A protein surface that mixes charged and oily side chains poses a double problem: a binder has to cover the nonpolar groups while giving every charge it buries a substitute for water. The site considered here, on holo-[acyl-carrier-protein] synthase from Planctomycetota, is such a surface, largely helical, with arginines and histidines set among aromatic and aliphatic residues.

Target sequence: MQIVGLGTDIVEIPRIASMIERHGDSFLLRTYSADEIEYCQTKKNAAQHFAGRWAAKEAVMKSFGTGFIKGIHWTEIEVVTQPSGRPIIRLSADTARFASDLGVDQIQLSISHGKEYAVATAIACSSGVDSHLNQT

Starting nanobody: EVQLLESGGGEVQPGGSLRLSCAASGFTVSSNYMSWYRQAPGKQREWVSEIDSSGRTIYAESVKGRFTISRDNAKNTLYLQMSSLRAEDTAVYYCAKTIFDNGLDYDLHWGQGTLVTVKP

A model of the two together, with the target as the first chain:
Amino acid sequence: MQIVGLGTDIVEIPRIASMIERHGDSFLLRTYSADEIEYCQTKKNAAQHFAGRWAAKEAVMKSFGTGFIKGIHWTEIEVVTQPSGRPIIRLSADTARFASDLGVDQIQLSISHGKEYAVATAIACSSGVDSHLNQT
Amino acid sequence: EVQLLESGGGEVQPGGSLRLSCAASGFTVSSNYMSWYRQAPGKQREWVSEIDSSGRTIYAESVKGRFTISRDNAKNTLYLQMSSLRAEDTAVYYCAKTIFDNGLDYDLHWGQGTLVTVKP
């Protein structure tokens, strides 16, 4: 297993809450999948769960060695909560293709929060013998 | 300088259609997140639709299935095709460019708006 990249992000939970209050569906539909919105909205501290997912998506993008680039879309980086409660990353569509072109076939994720902040770390990994790092 | 000029507003009967245009200058429409908002008399401005730099579109629930956002990259112009119009759609419609700053915060650059009136 080879590490292709590492990303981390921290975000203020009240800033996410403010984005939801001020922008509603324009922010939510731009940023989160339908399943993510449904999951977070059932939680007592919805803004905290939205913030954790924001940080996770940012961390994943950073782990690709890029910032904000063409061909990566927020909703295509989906945080899926397993029955154990463990969050994992599922990539789809153009973003999955971008990751594959970098040789990334596995992403390790950790999300944590305090009272005011959410933080996430993502490690983009290659598990194949033919994996390559594409640098652009 | 960034400029947005809306046009295509007017009066229409219920069930009718209109196409709004937003001519942009000072930036490239296809490289940006572009949106339509509207403001009915006495109400807050509300989001209607967005098209991102990849051409993906999202819609407010109240307009989904009736409105279509699109763009013409050669003309650097954003469109809103409105159909099955209702009295509740009466508003000033604004074109907006989203400016992302540091990933979370954003500002909007607004046009002057174009009035759409759906007669009762």
């Amino acid at each position: 297993m080879q590490i292709v990249g590492l990303g981390t992000d921290i975000v203020e939970i009240p800033r996410i809450a403010s984005m939801i209050e001020r922008h509603g569906d324009s922010f939510l539909l731009r940023t989160y999948s339908a399943d993510e919105i449904e999951y977070c909205q059932t939680k007592k501290n919805a803004a905290q769960h939205f913030a954790g997912r924001w940080a996770a998506k940012e961390a994943v993008m950073k782990s690709f060695g890029t910032g904000f680039i063409k061909g990566i879309h927020w909703t295509e980086i989906e945080v899926v909560t397993q029955p154990s409660g463990r969050p994992i990353i599922r990539l789809s569509a153009d973003t999955a293709r971008f990751a594959s072109d970098l040789g990334v076939d596995q992403i390790q994720l950790s999300i944590s929060h305090g009272k005011e902040y959410a933080v996430a770390t993502a490690i983009a990994c290659s598990s194949g013998v033919d994996s390559h790092l594409n640098q652009t | 300088e960034v400029q947005l000029l809306e046009s295509g507003g007017g009066e229409v009967q219920p069930g009718g259609s209109l196409r709004l245009s937003c001519a942009a200058s000072g930036f490239t429409v296809s490289s940006n997140y572009m949106s339509w908002y509207r403001q009915a008399p006495g109400k807050q401005r509300e989001w209607v639709s967005e098209i991102d730099s990849s051409g993906r579109t999202i819609y407010a629930e109240s307009v989904k299935g009736r409105f279509t956002i699109s763009r013409d990259n050669a003309k650097n112009t954003l469109y809103l095709q409105m159909s099955s119009l209702r009295a509740e759609d009466t508003a000033v419609y604004y074109c907006a460019k989203t400016i992302f700053d540091n990933g979370l915060d954003y500002d909007l650059h607004w046009g002057q708006g174009t009035l759409v009136t759906v007669k009762p």

Residues are numbered sequentially along each chain, without an antibody numbering scheme. All structures and outcomes below are computed predictions, judged at the interface, and none is a measurement.

In the starting model, the binder's framework residue W47 and CDR2 residue I58 both rest on target L29, while L104 in CDR3 sits among target R15, I16, M19, F27 and W54. Each trial mutates the incumbent, the best design so far, and is compared with it.

Trial 1 makes R56L in CDR2, and the variant underperforms the incumbent in silico by a wide margin. Binder R56 lies against target H73, hydrogen-bonds to it and forms a salt bridge with target E76. Leucine can make neither polar interaction, which may be why no reliable pose emerges.

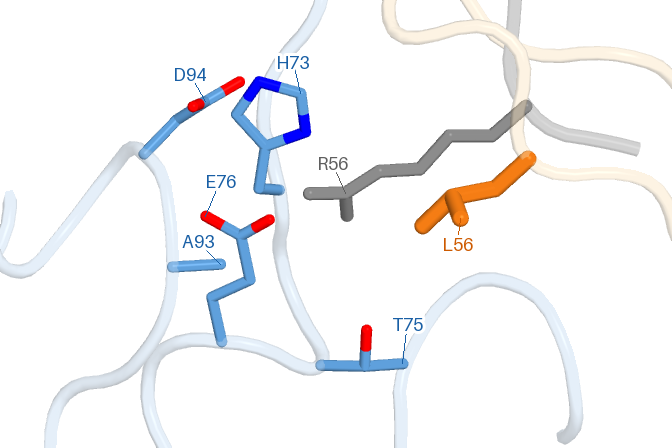
R56L near target H73, T75 and E76, with the old side chain in gray, the new one in orange and target residues in blue. Throughout, dashed lines are the polar contacts of just the one model drawn; some don't hold up in repeat predictions, and the text doesn't count them.

Trial 2, S54N in CDR2, performs about level with the incumbent and is not kept. The serine only grazes target G71, and the asparagine only grazes target I72. One small polar group replaces another at the rim, where little seems to be at stake.

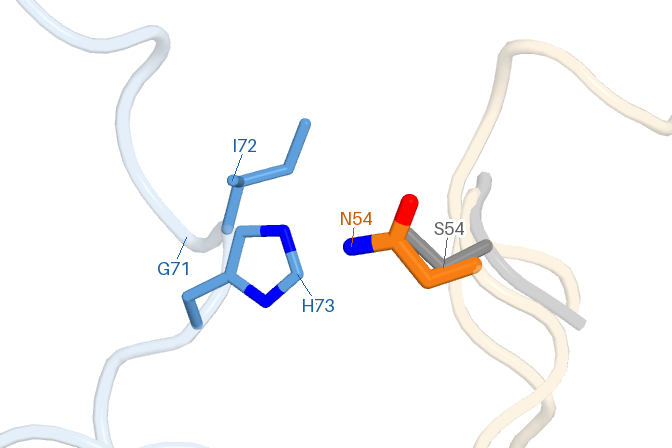
S54N beside target G71, I72 and H73.

In trial 3, Y106H in CDR3 underperforms heavily. The tyrosine contacts target M19, H23 and R30 and hydrogen-bonds to H23, whereas the histidine variant cannot be placed with confidence. A smaller, more polar ring probably cannot supply the same surface and reach.

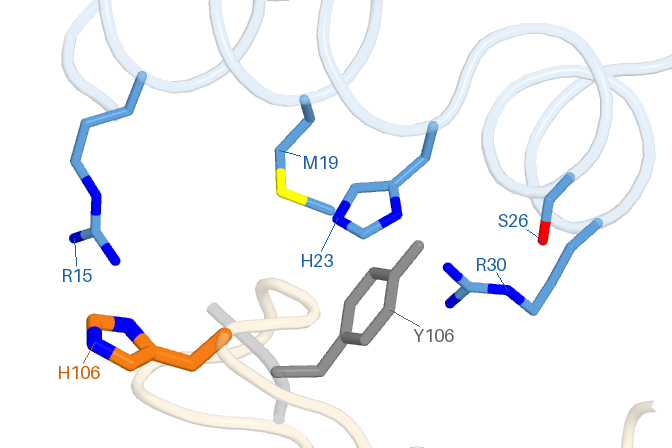
Y106H with target M19, H23 and R30.

Trial 4 introduces F100Y in CDR3 and roughly ties with the incumbent, which stays. The ring's packing against target R30 fades to a light touch, while binder T98 gains a hydrogen bond to that arginine. The two changes may offset each other.

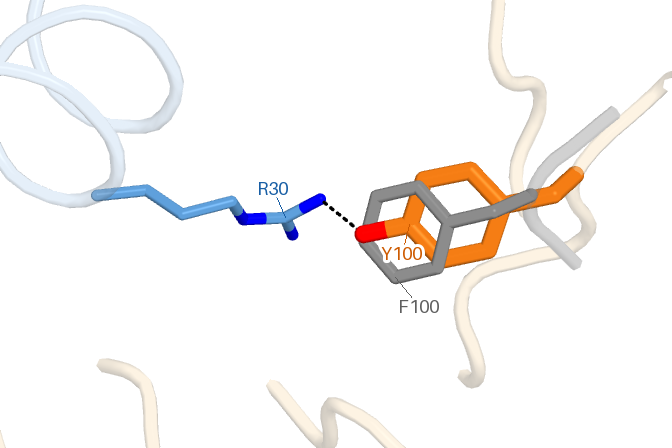
F100Y next to target R30.

Trial 5 pairs Y33F in CDR1 with Y106Q in CDR3 and greatly underperforms. Binder Y33 ordinarily rests on target R30 and F68, and binder Y106 on target M19, H23 and R30. With a hydroxyl gone from one position and the ring from the other, no dependable complex is predicted, and the blame cannot be divided between them.

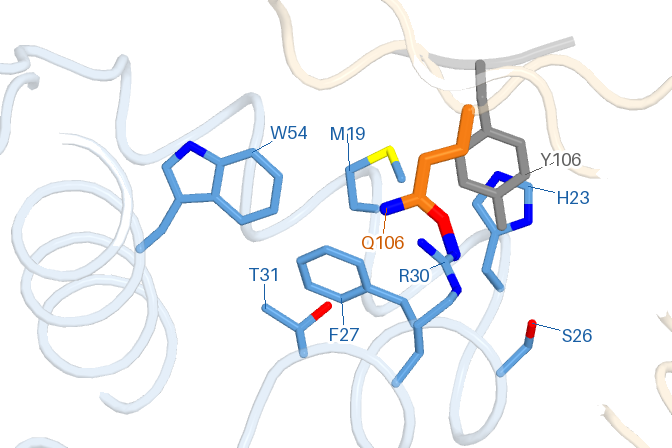
Y106Q among target M19, H23, F27 and R30.

With E50K in CDR2, trial 6 underperforms severely. Binder E50 forms a salt bridge with target R30, and lysine would put a positive charge beside another. Repulsion is a plausible reason why the variant has no convincing pose.

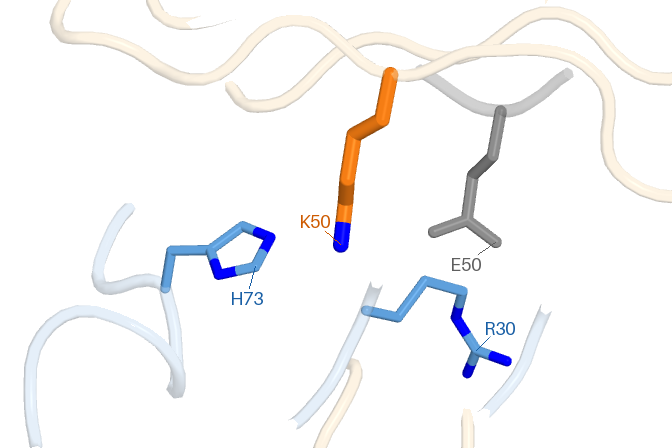
E50K with target R30 and H73.

Trial 7 tests R56T, which underperforms by a large margin. Threonine is uncharged and too short to reproduce the arginine's links to target H73 and E76, and the binder's placement becomes uncertain. Taken with R56L, this suggests that the position needs length, positive charge or both.

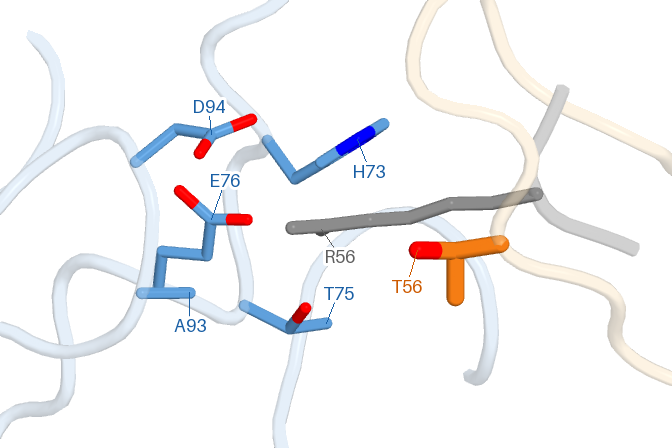
R56T near target H73, T75 and E76.

Trial 8 combines D52N and S53T in CDR2, and the pair outperforms the incumbent in silico. Binder D52 hydrogen-bonds to target H73, but N52 has no consistent partner on the target, nor does position 53 before or after. Binder R56 also loses its contacts with target H73, while binder F100 gains packing on target W74. The interface may be settling differently, though neither mutation can be credited alone. Both are carried forward.

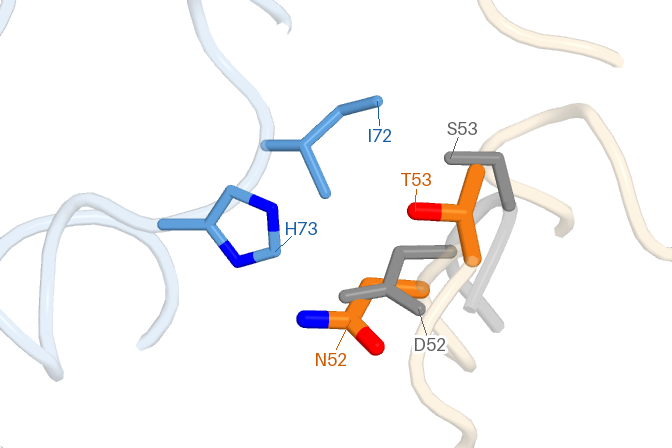
D52N and S53T beside target I72 and H73.

Trial 9 adds Y33S in CDR1 and D105Y in CDR3, and it strongly underperforms the new incumbent. In that incumbent, binder Y33 lies against target R30 and W74 and hydrogen-bonds to the backbone of target I72, while binder D105 pairs with target R15. The variant gives up that ring and that salt bridge together and yields no trustworthy pose. Either loss could be responsible.

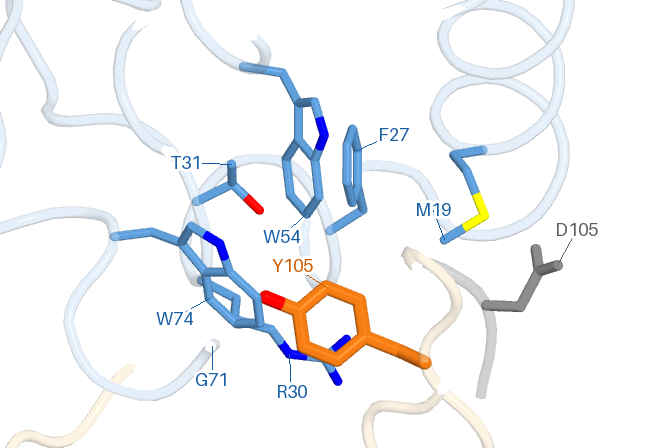
D105Y laid onto the earlier design's pose, with target M19, F27, R30 and W54.

In trial 10, Y33W underperforms by a long way. Tryptophan keeps the packing on target R30 and W74 and extends it to G71 and I72, but the hydrogen bond to the target's I72 backbone disappears. Touching more residues apparently does not make up for the missing hydroxyl or the added bulk.

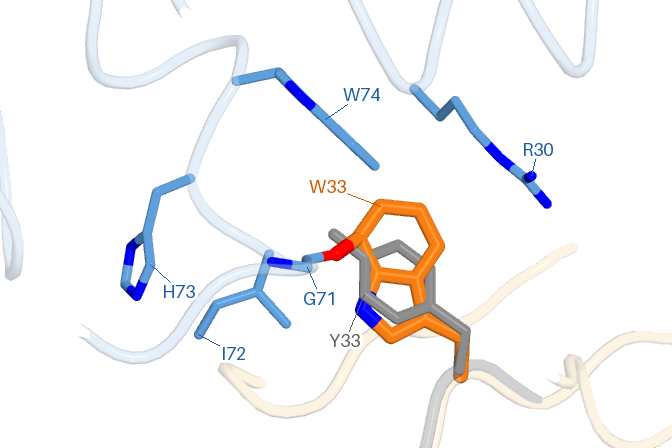
Y33W among target R30, G71, I72 and W74.

Trial 11 makes E50D and Y106S together and greatly underperforms. Aspartate keeps the charge that pairs with target R30 but is a carbon shorter, and serine lacks the ring that covers target M19 and H23. The predicted complex is unreliable, and the trial cannot tell us whether aspartate alone would be tolerated.

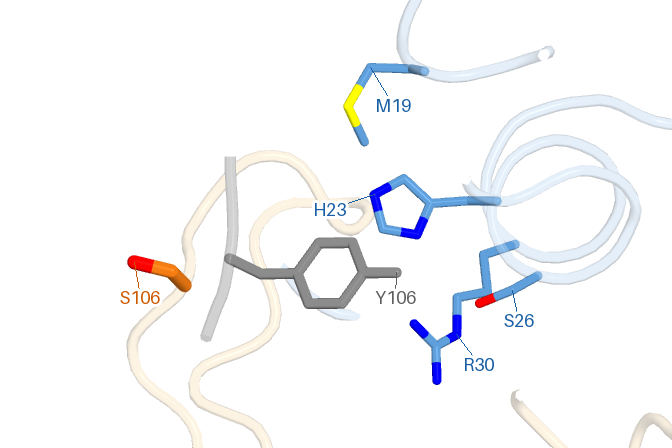
Y106S with target M19, H23 and R30.

G103R in CDR3, trial 12, underperforms sharply. The glycine just brushes target W54 and W74, and arginine packs against both. However, binder L104 loses contact with target M19, and binder D105 loses its salt bridge with target R15. The new side chain seems to gain its contacts by displacing its neighbours.

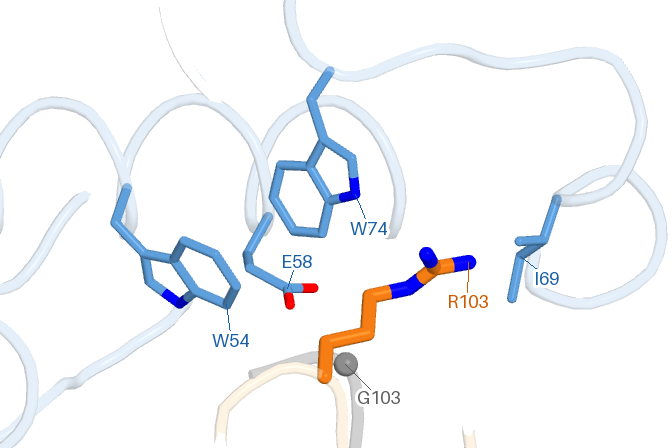
G103R near target W54, E58 and W74.

Trial 13 makes Y33G and underperforms heavily. Removing the side chain takes away the packing on target R30 and W74 along with the bond to the target's I72 backbone, and no clear binding mode remains. Since both glycine and tryptophan fare poorly, tyrosine's particular size and hydroxyl probably matter.

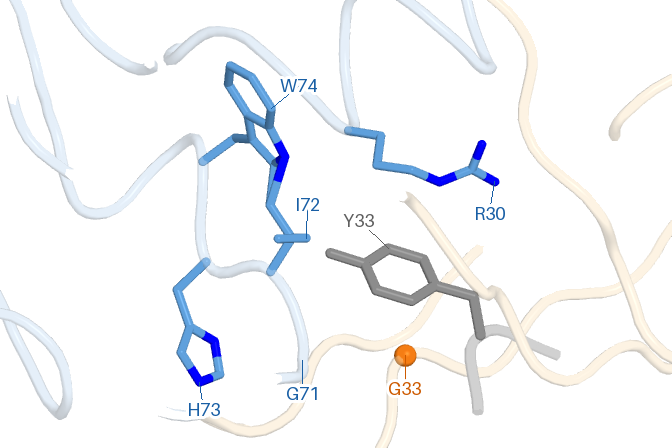
Y33G with target R30, I72 and W74.

Trial 14, T98Q in CDR3, underperforms by a wide margin. Threonine scarcely meets target R30, whereas glutamine hydrogen-bonds to it, and binder F100 stops packing on that arginine. The new bond may cost more than it returns, although a similar exchange is neutral in trial 4, so the contacts do not fully explain the drop.

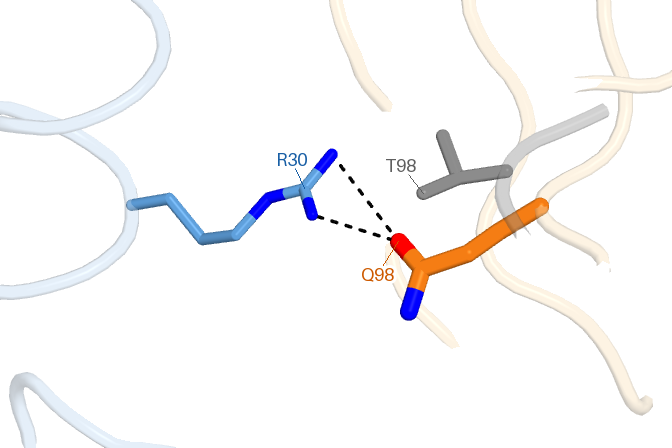
T98Q next to target R30.

In trial 15, Y33G together with G103T underperforms severely. The tyrosine's contacts with target R30, I72 and W74 are forfeited, a branched residue replaces the glycine near target W54, and the pose is left unresolved. Y33G does comparable harm alone, so little can be concluded about G103T.

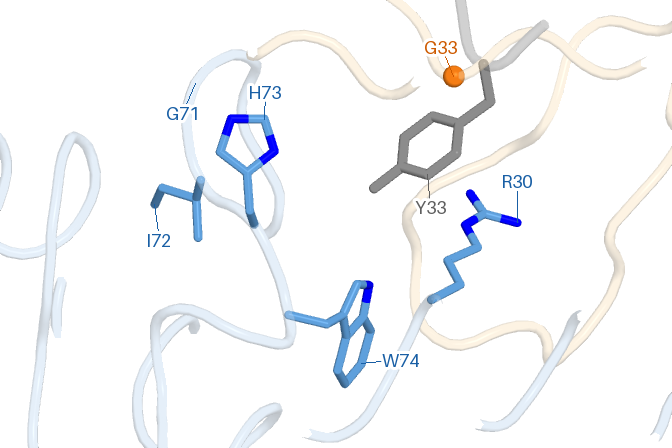
Y33G beside target R30, I72, H73 and W74.

Trial 16 makes T98L, which outperforms the incumbent in silico and is carried forward. Leucine, like threonine, only skims target R30, so direct contacts do not account for the gain. One possibility, consistent with T98Q, is that a nonpolar residue supports the loop without competing for the arginine.

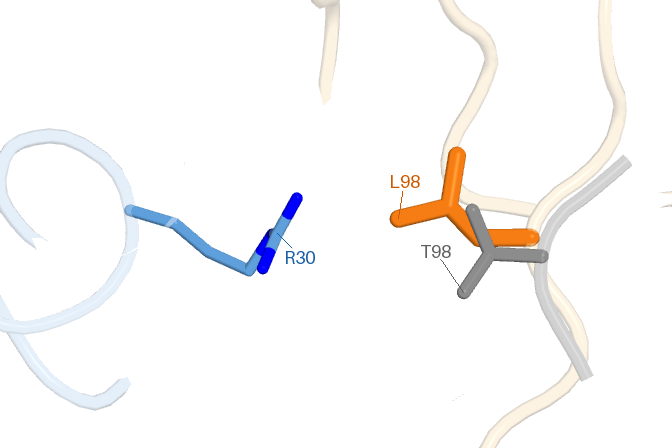
T98L next to target R30.

Trial 17 introduces G103F and underperforms, though less drastically than G103R does in its own comparison. Glycine's faint contacts with target W54, F68 and W74 give way to packing on target W54, E58 and K70. As with arginine, added contact brings no benefit, suggesting that the loop needs glycine's small size or backbone freedom.

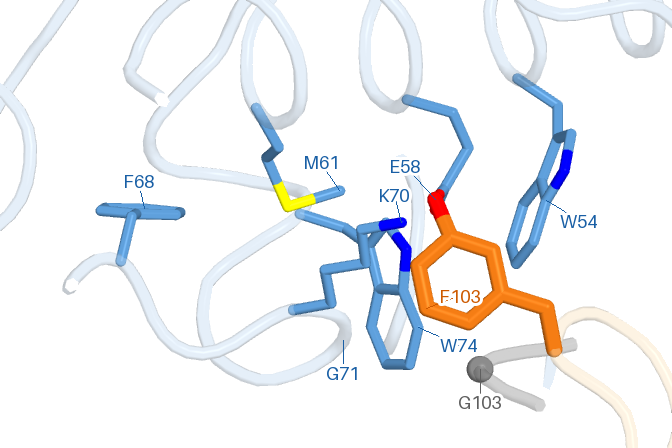
G103F among target W54, E58, F68, K70 and W74.

The best design overall carries D52N, S53T and T98L. It far outperforms the starting nanobody in silico, and its interface is predicted with confidence.

Final sequence: EVQLLESGGGEVQPGGSLRLSCAASGFTVSSNYMSWYRQAPGKQREWVSEINTSGRTIYAESVKGRFTISRDNAKNTLYLQMSSLRAEDTAVYYCAKLIFDNGLDYDLHWGQGTLVTVKP

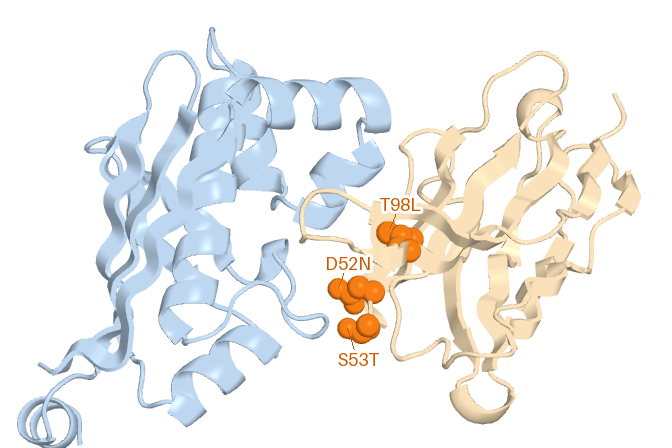
The whole final complex, with the target in pale blue, the binder in pale orange and side chains that differ from the start as orange spheres.

The predictions favor a binder that surrounds target R30 with an acid and aromatic rings: E50 supplies the salt bridge, while Y33, F100 and Y106 pack against the arginine. Tyrosine is preferred at binder positions 33 and 106, which in the final model also hydrogen-bond to target H73 and H23 respectively. Position 100 accepts phenylalanine or tyrosine in the starting design. Binder L104 covers the target's hydrophobic patch around I16, M19, F27 and W54, binder W47 and I58 cover target L29, and binder D105 and N102 give target R15 a salt bridge and a hydrogen bond. These last roles rest on modelled contacts, as none of those positions is varied alone.

In CDR2, the predictions favor arginine at 56, which ends up against target T75 and hydrogen-bonded to the backbone of target L29, along with N52 and T53, both of which meet target H73 in the final model. In CDR3 they favor nonpolar leucine at 98 and glycine at 103. They argue against a positive charge at binder position 50, shorter neutral residues at 56, replacing Y33 or Y106, glutamine at 98 and bulk at 103, even where the change adds a contact.